# Mutating a minibinder against a Sphingobacterium cupin

The target is a cupin from Sphingobacterium.

Target sequence: MKTKTKNTPLSLYTALVFDKNKPLVALILETPMTKELRICLFEGVIIKDHKSPFPIVIHVQEGTMELGVEGDSFAMVKGDLICLEGGVMHNLKALENTIVRLSILKEDKLERVEQVINGN

Starting binder sequence: LTREQWDQLEDLLKIFFFAKEVEVEYTGDNEFYAVVTDQDGKVEEYDVWANFDTITIGVEYRN

Structure prediction before any mutation:
Amino acid sequence: MKTKTKNTPLSLYTALVFDKNKPLVALILETPMTKELRICLFEGVIIKDHKSPFPIVIHVQEGTMELGVEGDSFAMVKGDLICLEGGVMHNLKALENTIVRLSILKEDKLERVEQVINGN
Amino acid sequence: LTREQWDQLEDLLKIFFFAKEVEVEYTGDNEFYAVVTDQDGKVEEYDVWANFDTITIGVEYRN
């Protein structure tokens, strides 16, 4: 995987595929600071409870899903996004065919940013 | 599989599951068996399909 941007646009819709039994996860874009995943969820597909050690952003590009967050439930539709703090348990259930973009900080880059912000 | 393909598969599994550790075994036809340990030490097993041309994985929980 490349560690730098090519200054060329990419599409979340390239080679779009769904599987009715499982999530399909693709690495779409990687920058020096983030990894950008596309997750394709056929209607009814579930990603069960889990957590990230670092903050993540979940964005619904297409469709509708239910996001469970530590016992709370949110309906998320096209255009909705949420930031989850590190350590927050969450799960996803597609209520129709749904395309999710997930933004994850790279561990090394997160540490560097924190050092700059904290006056290193 | 090439070393690059193994690295891509393991990296994507670690990223998607936010895993502390993954162990992956080839089972044939672009399919794999993965043992995933999360940050709390919880271990779960998955059947994994991969497409290395699109850097895509499909993951299915094994009961």

All structures and binding outcomes described here are computed, and none comes from an experiment.

## Trial 1: p.Tyr26Gln

What happens when glutamine replaces Tyr26 in the binder's first strand?

Prediction: Modelled affinity is higher, and this variant becomes the template, the design on which further mutations are made. Neither side chain keeps a steady contact with the target, so the contacts do not explain the gain.

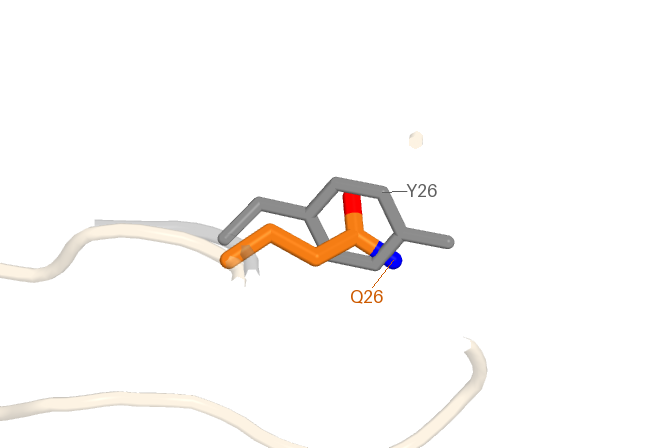
The binder's p.Tyr26Gln, old side chain gray and new one orange, with no target residue (blue in other close-ups) near enough to draw. Each close-up shows one of several predicted models, with close polar atoms joined by dashes; only those that persist from model to model count as bonds in the text.

## Trial 2: p.Val59Met

How does methionine fare in place of Val59, in the binder's fourth strand?

Prediction: Expected affinity is lower, so valine stays. Val59 rests against target Pro23 and forms a backbone hydrogen bond with it. Methionine trades both for contact with target Val25, and binder Gln39 leaves target Pro53. Valine's branched shape favors strands and may help hold the backbones together.

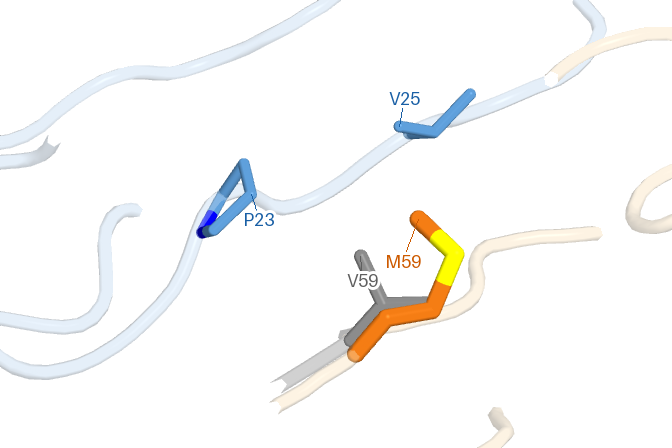
The p.Val59Met mutation beside target Pro23 and Val25.

## Trial 3: p.Ile55Asn

What follows from exchanging Ile55, early in the binder's fourth strand, for asparagine?

Prediction: The mutation gives higher predicted affinity and joins the template. In the preceding model, Ile55 only grazes the target's N-terminus and its Val25 to Leu27 stretch. Asn55 makes a backbone hydrogen bond with target Leu27. Isoleucine also makes that bond in the starting design, so asparagine may simply help position the backbone.

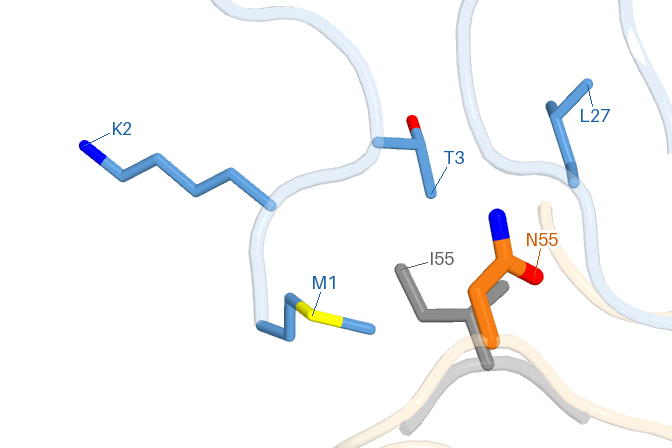
The p.Ile55Asn mutation with target Met1, Lys2, Thr3 and Leu27.

## Trial 4: p.Phe18Trp

What does tryptophan do at Phe18, in the loop after the binder's first helix?

Prediction: Computed affinity is far lower, and the template is unchanged. Phe18 nestles among target His50, Lys51, Ser52, Pro53, Ile56 and Ile104. Tryptophan retains only Ser52 and Pro53, while binder Val59 stops pressing on target Pro23. The larger ring probably cannot settle deeply enough to meet the hydrophobic isoleucines.

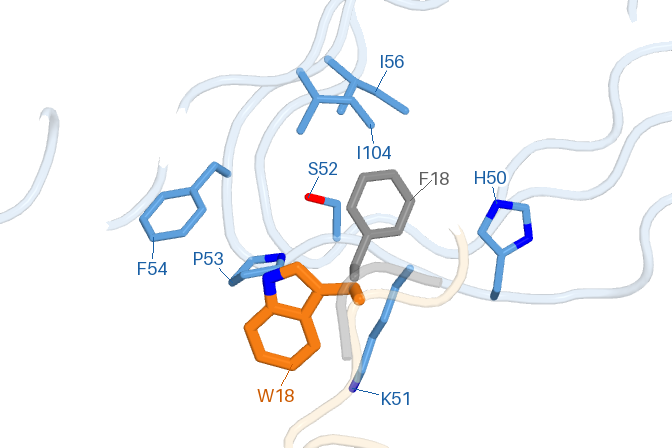
The p.Phe18Trp mutation with target His50 through Phe54, Ile56 and Ile104.

## Trial 5: p.Trp49Ile

How does isoleucine compare with Trp49 in the binder's third strand?

Prediction: Modelled affinity is about the same, and the template keeps tryptophan. Trp49 lies against target Leu24, whereas isoleucine meets target Lys22. One contact may roughly compensate for the other.

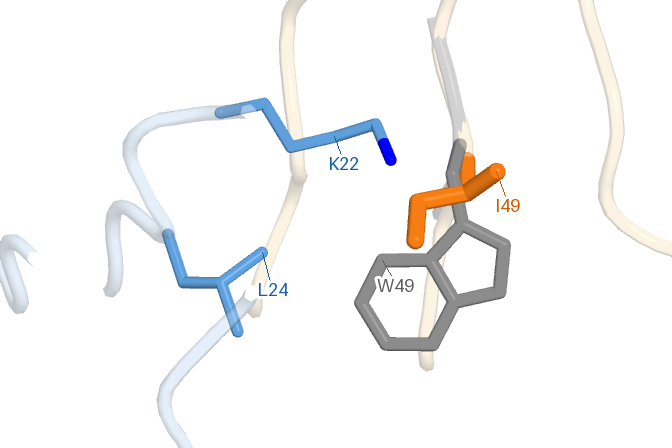
The p.Trp49Ile mutation near target Lys22 and Leu24.

## Trial 6: p.Val59Met

What does methionine do at binder position 59 now that the template carries Asn55?

Prediction: Predicted affinity is again lower, and valine remains. Methionine touches target Val25 at the expense of the packing and backbone bond with target Pro23. No contact is lost elsewhere this time, which points to a local cause.

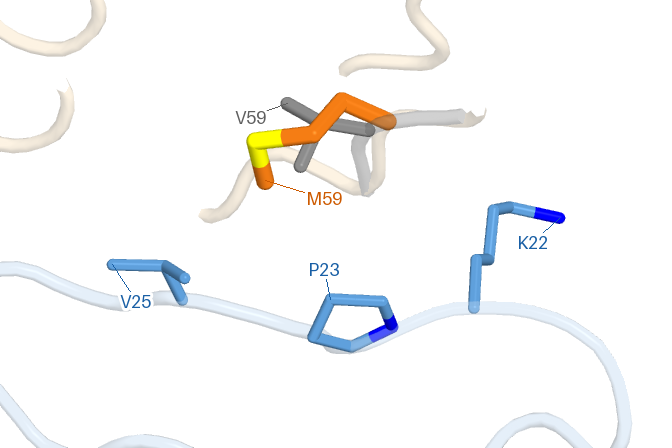
The p.Val59Met mutation with target Lys22, Pro23 and Val25.

## Trial 7: p.Gly58Leu

What if Gly58, in the binder's fourth strand, becomes leucine?

Prediction: The variant has much lower expected affinity and is set aside. Glycine only brushes target Lys22, Pro23 and Leu24. Leucine presses against target Asp19, Lys22 and Leu24, while binder Trp49 shifts from target Leu24 to Lys22 and binder Phe18 loses target Lys51. The added bulk seems to disturb its neighbors' fit.

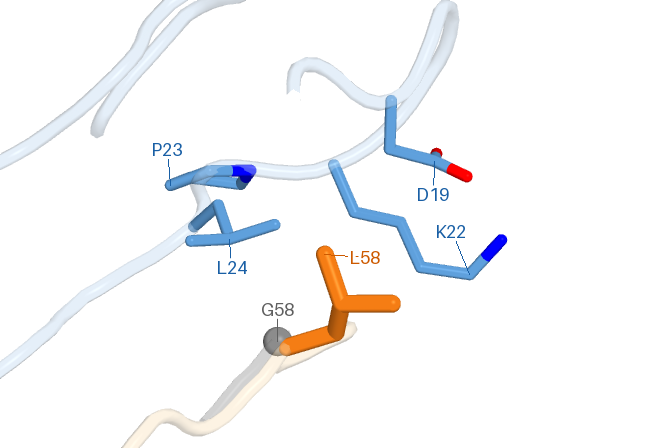
The p.Gly58Leu mutation among target Asp19, Lys22, Pro23 and Leu24.

## Trial 8: p.Tyr46Trp

What comes of placing tryptophan at Tyr46 in the binder's third strand?

Prediction: Affinity is predicted to be higher, and Trp46 enters the template. Tyrosine scarcely reaches target Lys48, but tryptophan lies against it. A broad aromatic face suits lysine's long side chain, which may account for the gain.

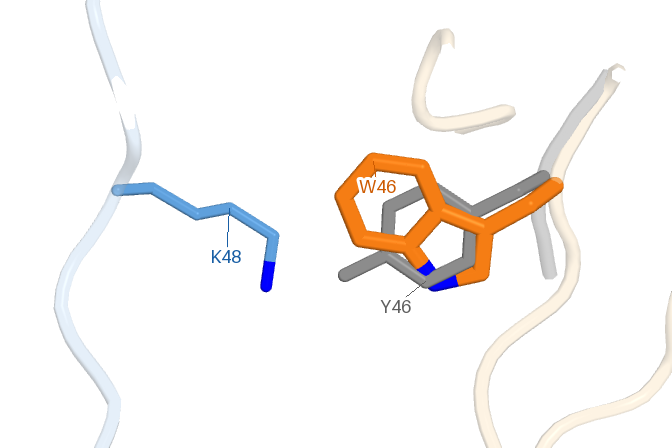
The p.Tyr46Trp mutation beside target Lys48.

## Trial 9: p.Gly58Tyr

How does the binder respond to tyrosine at Gly58?

Prediction: Modelled affinity is far lower, so glycine stays. Glycine sits lightly against target Lys22 to Leu24, whereas the tyrosine variant cannot be placed reliably on the target. Together with the leucine result, this suggests little room for a bulky side chain.

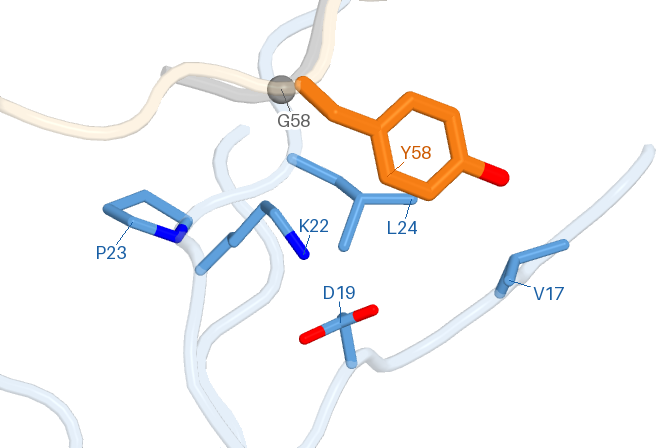
The p.Gly58Tyr mutation with target Val17, Asp19 and Lys22 through Leu24.

## Trial 10: p.Phe17His and p.Trp46Asp

What happens when histidine replaces Phe17 in the binder's first helix and aspartate replaces Trp46 in its third strand?

Prediction: Together they give higher computed affinity, and both are carried forward. Phe17 has no steady target contact, while His17 just reaches target Lys51. Asp46 gives up tryptophan's contact with target Lys48.

Elsewhere, binder Tyr61 gains a hydrogen bond to the backbone of target Lys48, and binder Phe16 exchanges target Leu37 for Pro23. Binder Ile15 and Phe18 lose target Lys35 and Pro53, respectively. The new bond, or an added negative charge near the lysine, may help, but neither mutation can be credited alone. An aromatic ring at position 46 appears dispensable.

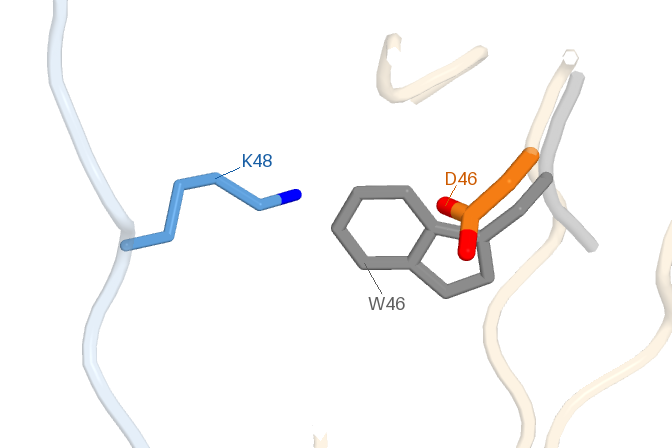
The p.Trp46Asp mutation with target Lys48.

## Trial 11: p.Ile57Tyr

What is the effect of tyrosine at Ile57, midway along the binder's fourth strand?

Prediction: Expected affinity is much lower, and isoleucine is retained. Both residues form the backbone bond with target Val25. Binder Leu12 moves from target Leu27 to Val25, while binder Ile15 and Phe18 regain target Lys35 and Pro53. The ring may alter how the helix sits, though the contacts do not explain so large a loss.

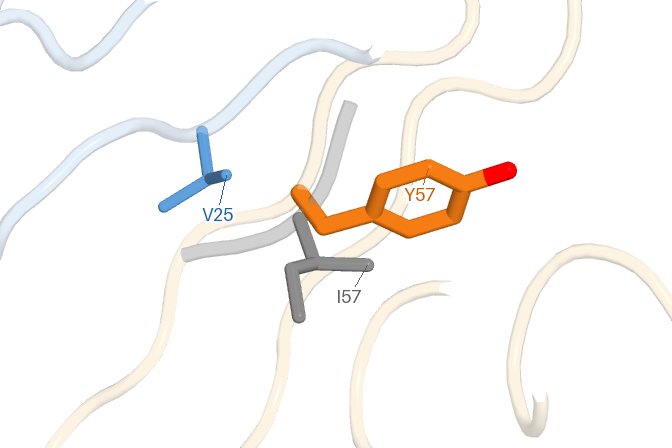
The p.Ile57Tyr mutation beside target Val25.

## Trial 12: p.Ile15Leu and p.Ile57His

How does the binder fare with leucine at Ile15 in its first helix and histidine at Ile57?

Prediction: The pair has far lower predicted affinity and is dropped. In the template, Ile15 makes hydrophobic contact with target Leu37 and Ile104, and Ile57 pairs with the backbone of target Val25. The variant has no dependable bound structure, so its contacts are unknown, and either mutation could be responsible.

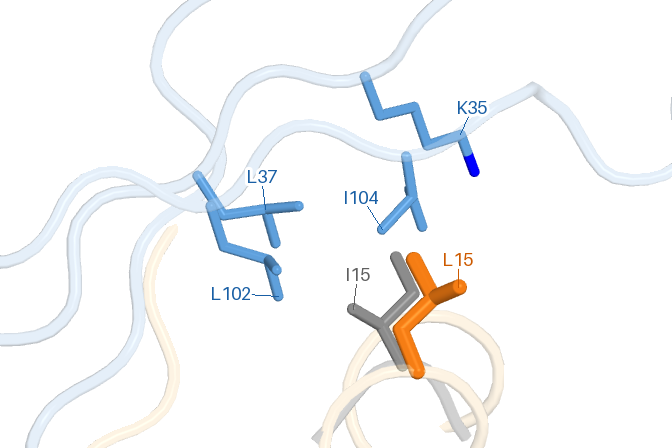
The p.Ile15Leu mutation, overlaid on the earlier design's pose, with target Lys35, Leu37, Leu102 and Ile104.

## Trial 13: p.Val59Arg

What does arginine do in place of the binder's Val59?

Prediction: Computed affinity is far lower, leaving the template as it is. The backbone bond to target Pro23 disappears, and arginine only skims target Lys22 and Pro23. Binder Ile15 gains target Lys35, and binder Phe18 gains target Pro53 and Ile104, without making up the loss. As with methionine, disrupted strand pairing is a likely cause, perhaps worsened by positive charge near Lys22.

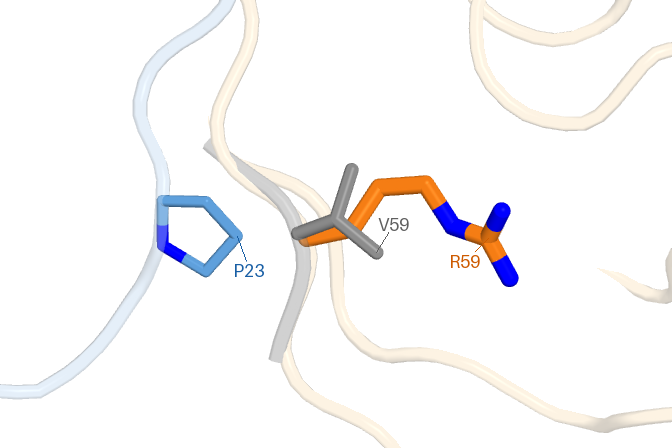
The p.Val59Arg mutation near target Pro23.

## Trial 14: p.Thr54Trp and p.Ile57Tyr

What if tryptophan replaces the binder's loop residue Thr54, together with tyrosine at Ile57?

Prediction: Affinity is modelled as much lower, and neither mutation is kept. Thr54 lightly touches target Ala15 and Ala26, and Ile57 bonds to the backbone of target Val25, but the variant's placement is too uncertain to compare. Tyr57 is already very costly alone. Trp54 does not rescue it, and its own effect is unknown.

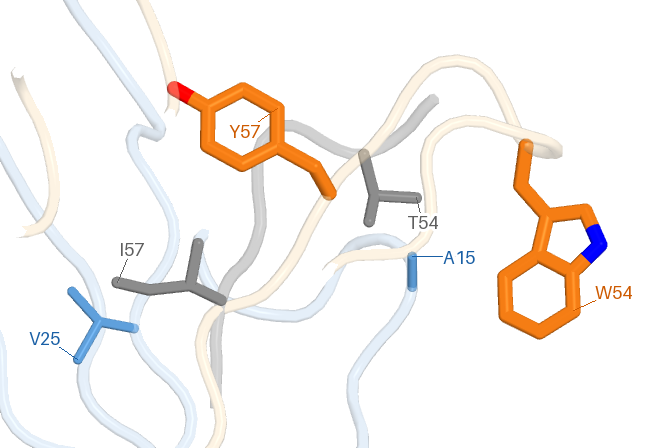
The p.Thr54Trp and p.Ile57Tyr mutations, overlaid on the earlier design's pose, with target Ala15 and Val25.

## Trial 15: p.Phe18Leu

How does leucine compare with the binder's Phe18?

Prediction: Leucine gives lower expected affinity, so phenylalanine stays. Contact with target His50, Lys51 and Ser52 survives, but contact with target Ile56 is lost. Tryptophan also loses Ile56, which suggests that phenylalanine has the size and flat shape to reach it.

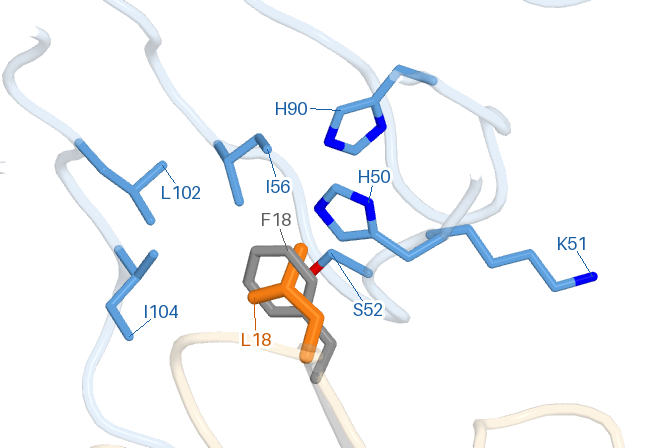
The p.Phe18Leu mutation with target His50 through Ser52, Ile56, His90, Leu102 and Ile104.

## Trial 16: p.Phe16Tyr

What follows when Phe16, in the binder's first helix, gains a hydroxyl to become tyrosine?

Prediction: Predicted affinity is far lower, and the template keeps Phe16. The ring still meets target Val25 and Ile47 but loses Pro23. Binder Tyr61 loses its hydrogen bond to target Lys48, and binder Asp11 comes near the similarly charged target Glu30. Binder Ile15 trades target Ile104 for Lys35, and binder Phe18 regains target Pro53. A polar hydroxyl probably suits this hydrophobic patch poorly and shifts the wider interface.

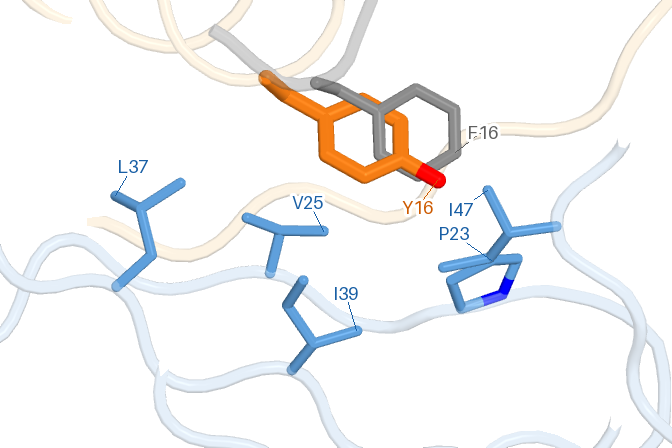
The p.Phe16Tyr mutation among target Pro23, Val25, Leu37, Ile39 and Ile47.

## Trial 17: p.Glu60Asp and p.Tyr61Met

What do aspartate at Glu60 and methionine at Tyr61 do at the end of the binder's fourth strand?

Prediction: Modelled affinity is much lower, and both are discarded. Aspartate preserves glutamate's contact with target Lys22. Methionine loses tyrosine's packing against target Lys48 and the hydrogen bond to its backbone, merely grazing Ile47 and Lys48. Binder Ile15 gains target Lys35. The contacts point toward position 61, but this trial does not separate the mutations.

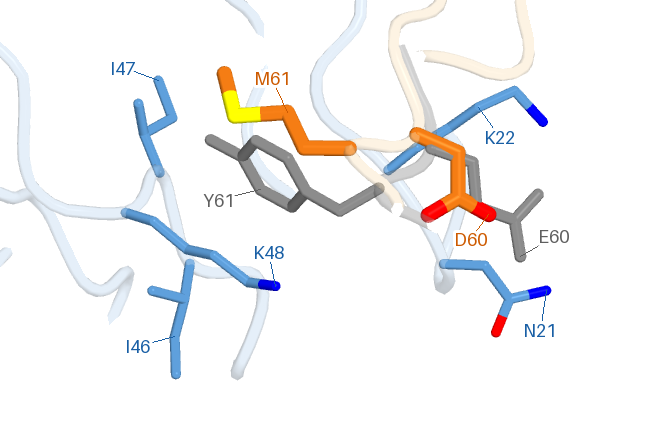
The p.Glu60Asp and p.Tyr61Met mutations with target Asn21, Lys22 and Ile46 through Lys48.

## Trial 18: p.His17Lys

What happens when the binder's His17 becomes lysine?

Prediction: Computed affinity is lower, so histidine remains. Its faint contact with target Lys51 vanishes, and lysine finds no steady partner. Binder Ile15 swaps target Ile104 for Lys35, while binder Phe16 and Phe18 gain target Ile39 and Ile104, respectively. Repulsion from Lys51 is possible, but the contacts do not establish it.

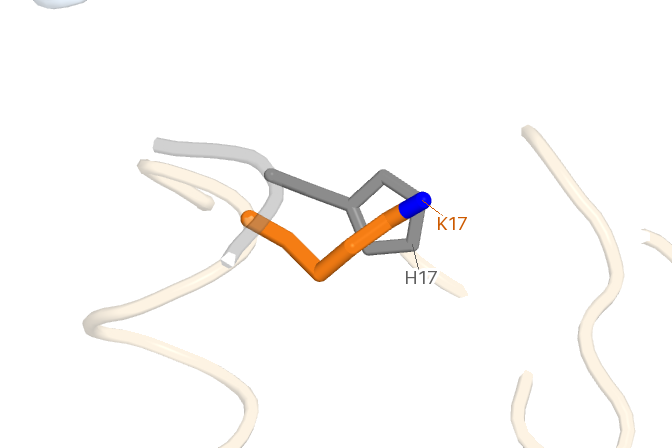
The p.His17Lys mutation, with no target residue near enough to draw.

## Trial 19: p.Glu44Trp and p.Val59Gln

How does the binder fare with tryptophan at Glu44 in its third strand and glutamine at Val59?

Prediction: The combination has lower predicted affinity and is not adopted. Trp44 lies against target Lys48 but cannot form glutamate's salt bridge with it. Gln59 keeps the backbone bond with target Pro23. Binder Leu12 loses target Leu27, and binder Phe18 gains target Ile104. The missing charge pair, the loss of strand-favoring valine, or both may be responsible.

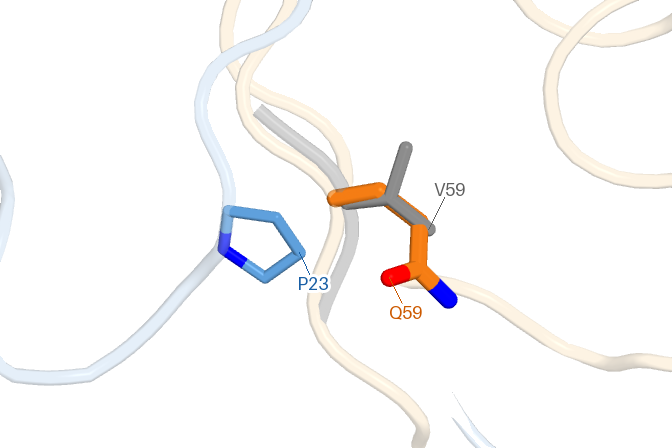
The p.Val59Gln mutation beside target Pro23.

## Which design comes out best?

The template from trial 10 is the best overall, with far higher predicted affinity than the start and a confidently modelled interface. It carries p.Phe17His, p.Tyr26Gln, p.Tyr46Asp and p.Ile55Asn.

Final binder sequence: LTREQWDQLEDLLKIFHFAKEVEVEQTGDNEFYAVVTDQDGKVEEDDVWANFDTNTIGVEYRN

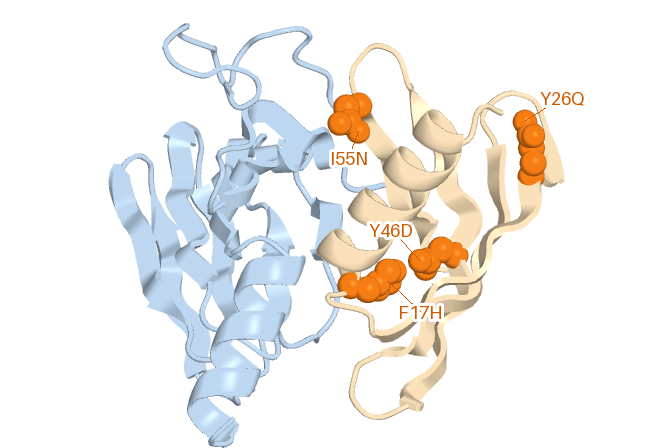
The final complex, target pale blue and binder pale orange, with side chains that differ from the start as orange spheres.

## What does this target want from a binder?

The predictions favor a strand that pairs with the target's backbone, joining binder Asn55, Ile57 and Val59 to target Leu27, Val25 and Pro23. Among the residues tried, they prefer asparagine at 55, branched hydrophobic side chains at 57 and 59, and glycine at 58.

They also favor closely fitted nonpolar groups nearby: binder Phe16 against target Pro23, Val25 and Ile47, and binder Phe18 reaching past target His50 to Ile56. Binder Leu12 and Ile15 add hydrophobic contact, though neither is tested alone.

Around this core, the best model pairs the acidic binder residues Asp40 and Glu44 with target Lys51 and Lys48, and binder Tyr61 bonds to the backbone of Lys48. Their separate contributions are untested. Binder positions 17, 26, 46 and 49 appear more open to change.

The predictions argue against bulk at binder position 58, tyrosine at 16 or 57, tryptophan or leucine at 18, long side chains at 59 and lysine at 17. They favor adjusting the edges of the interface while preserving the fit of its core.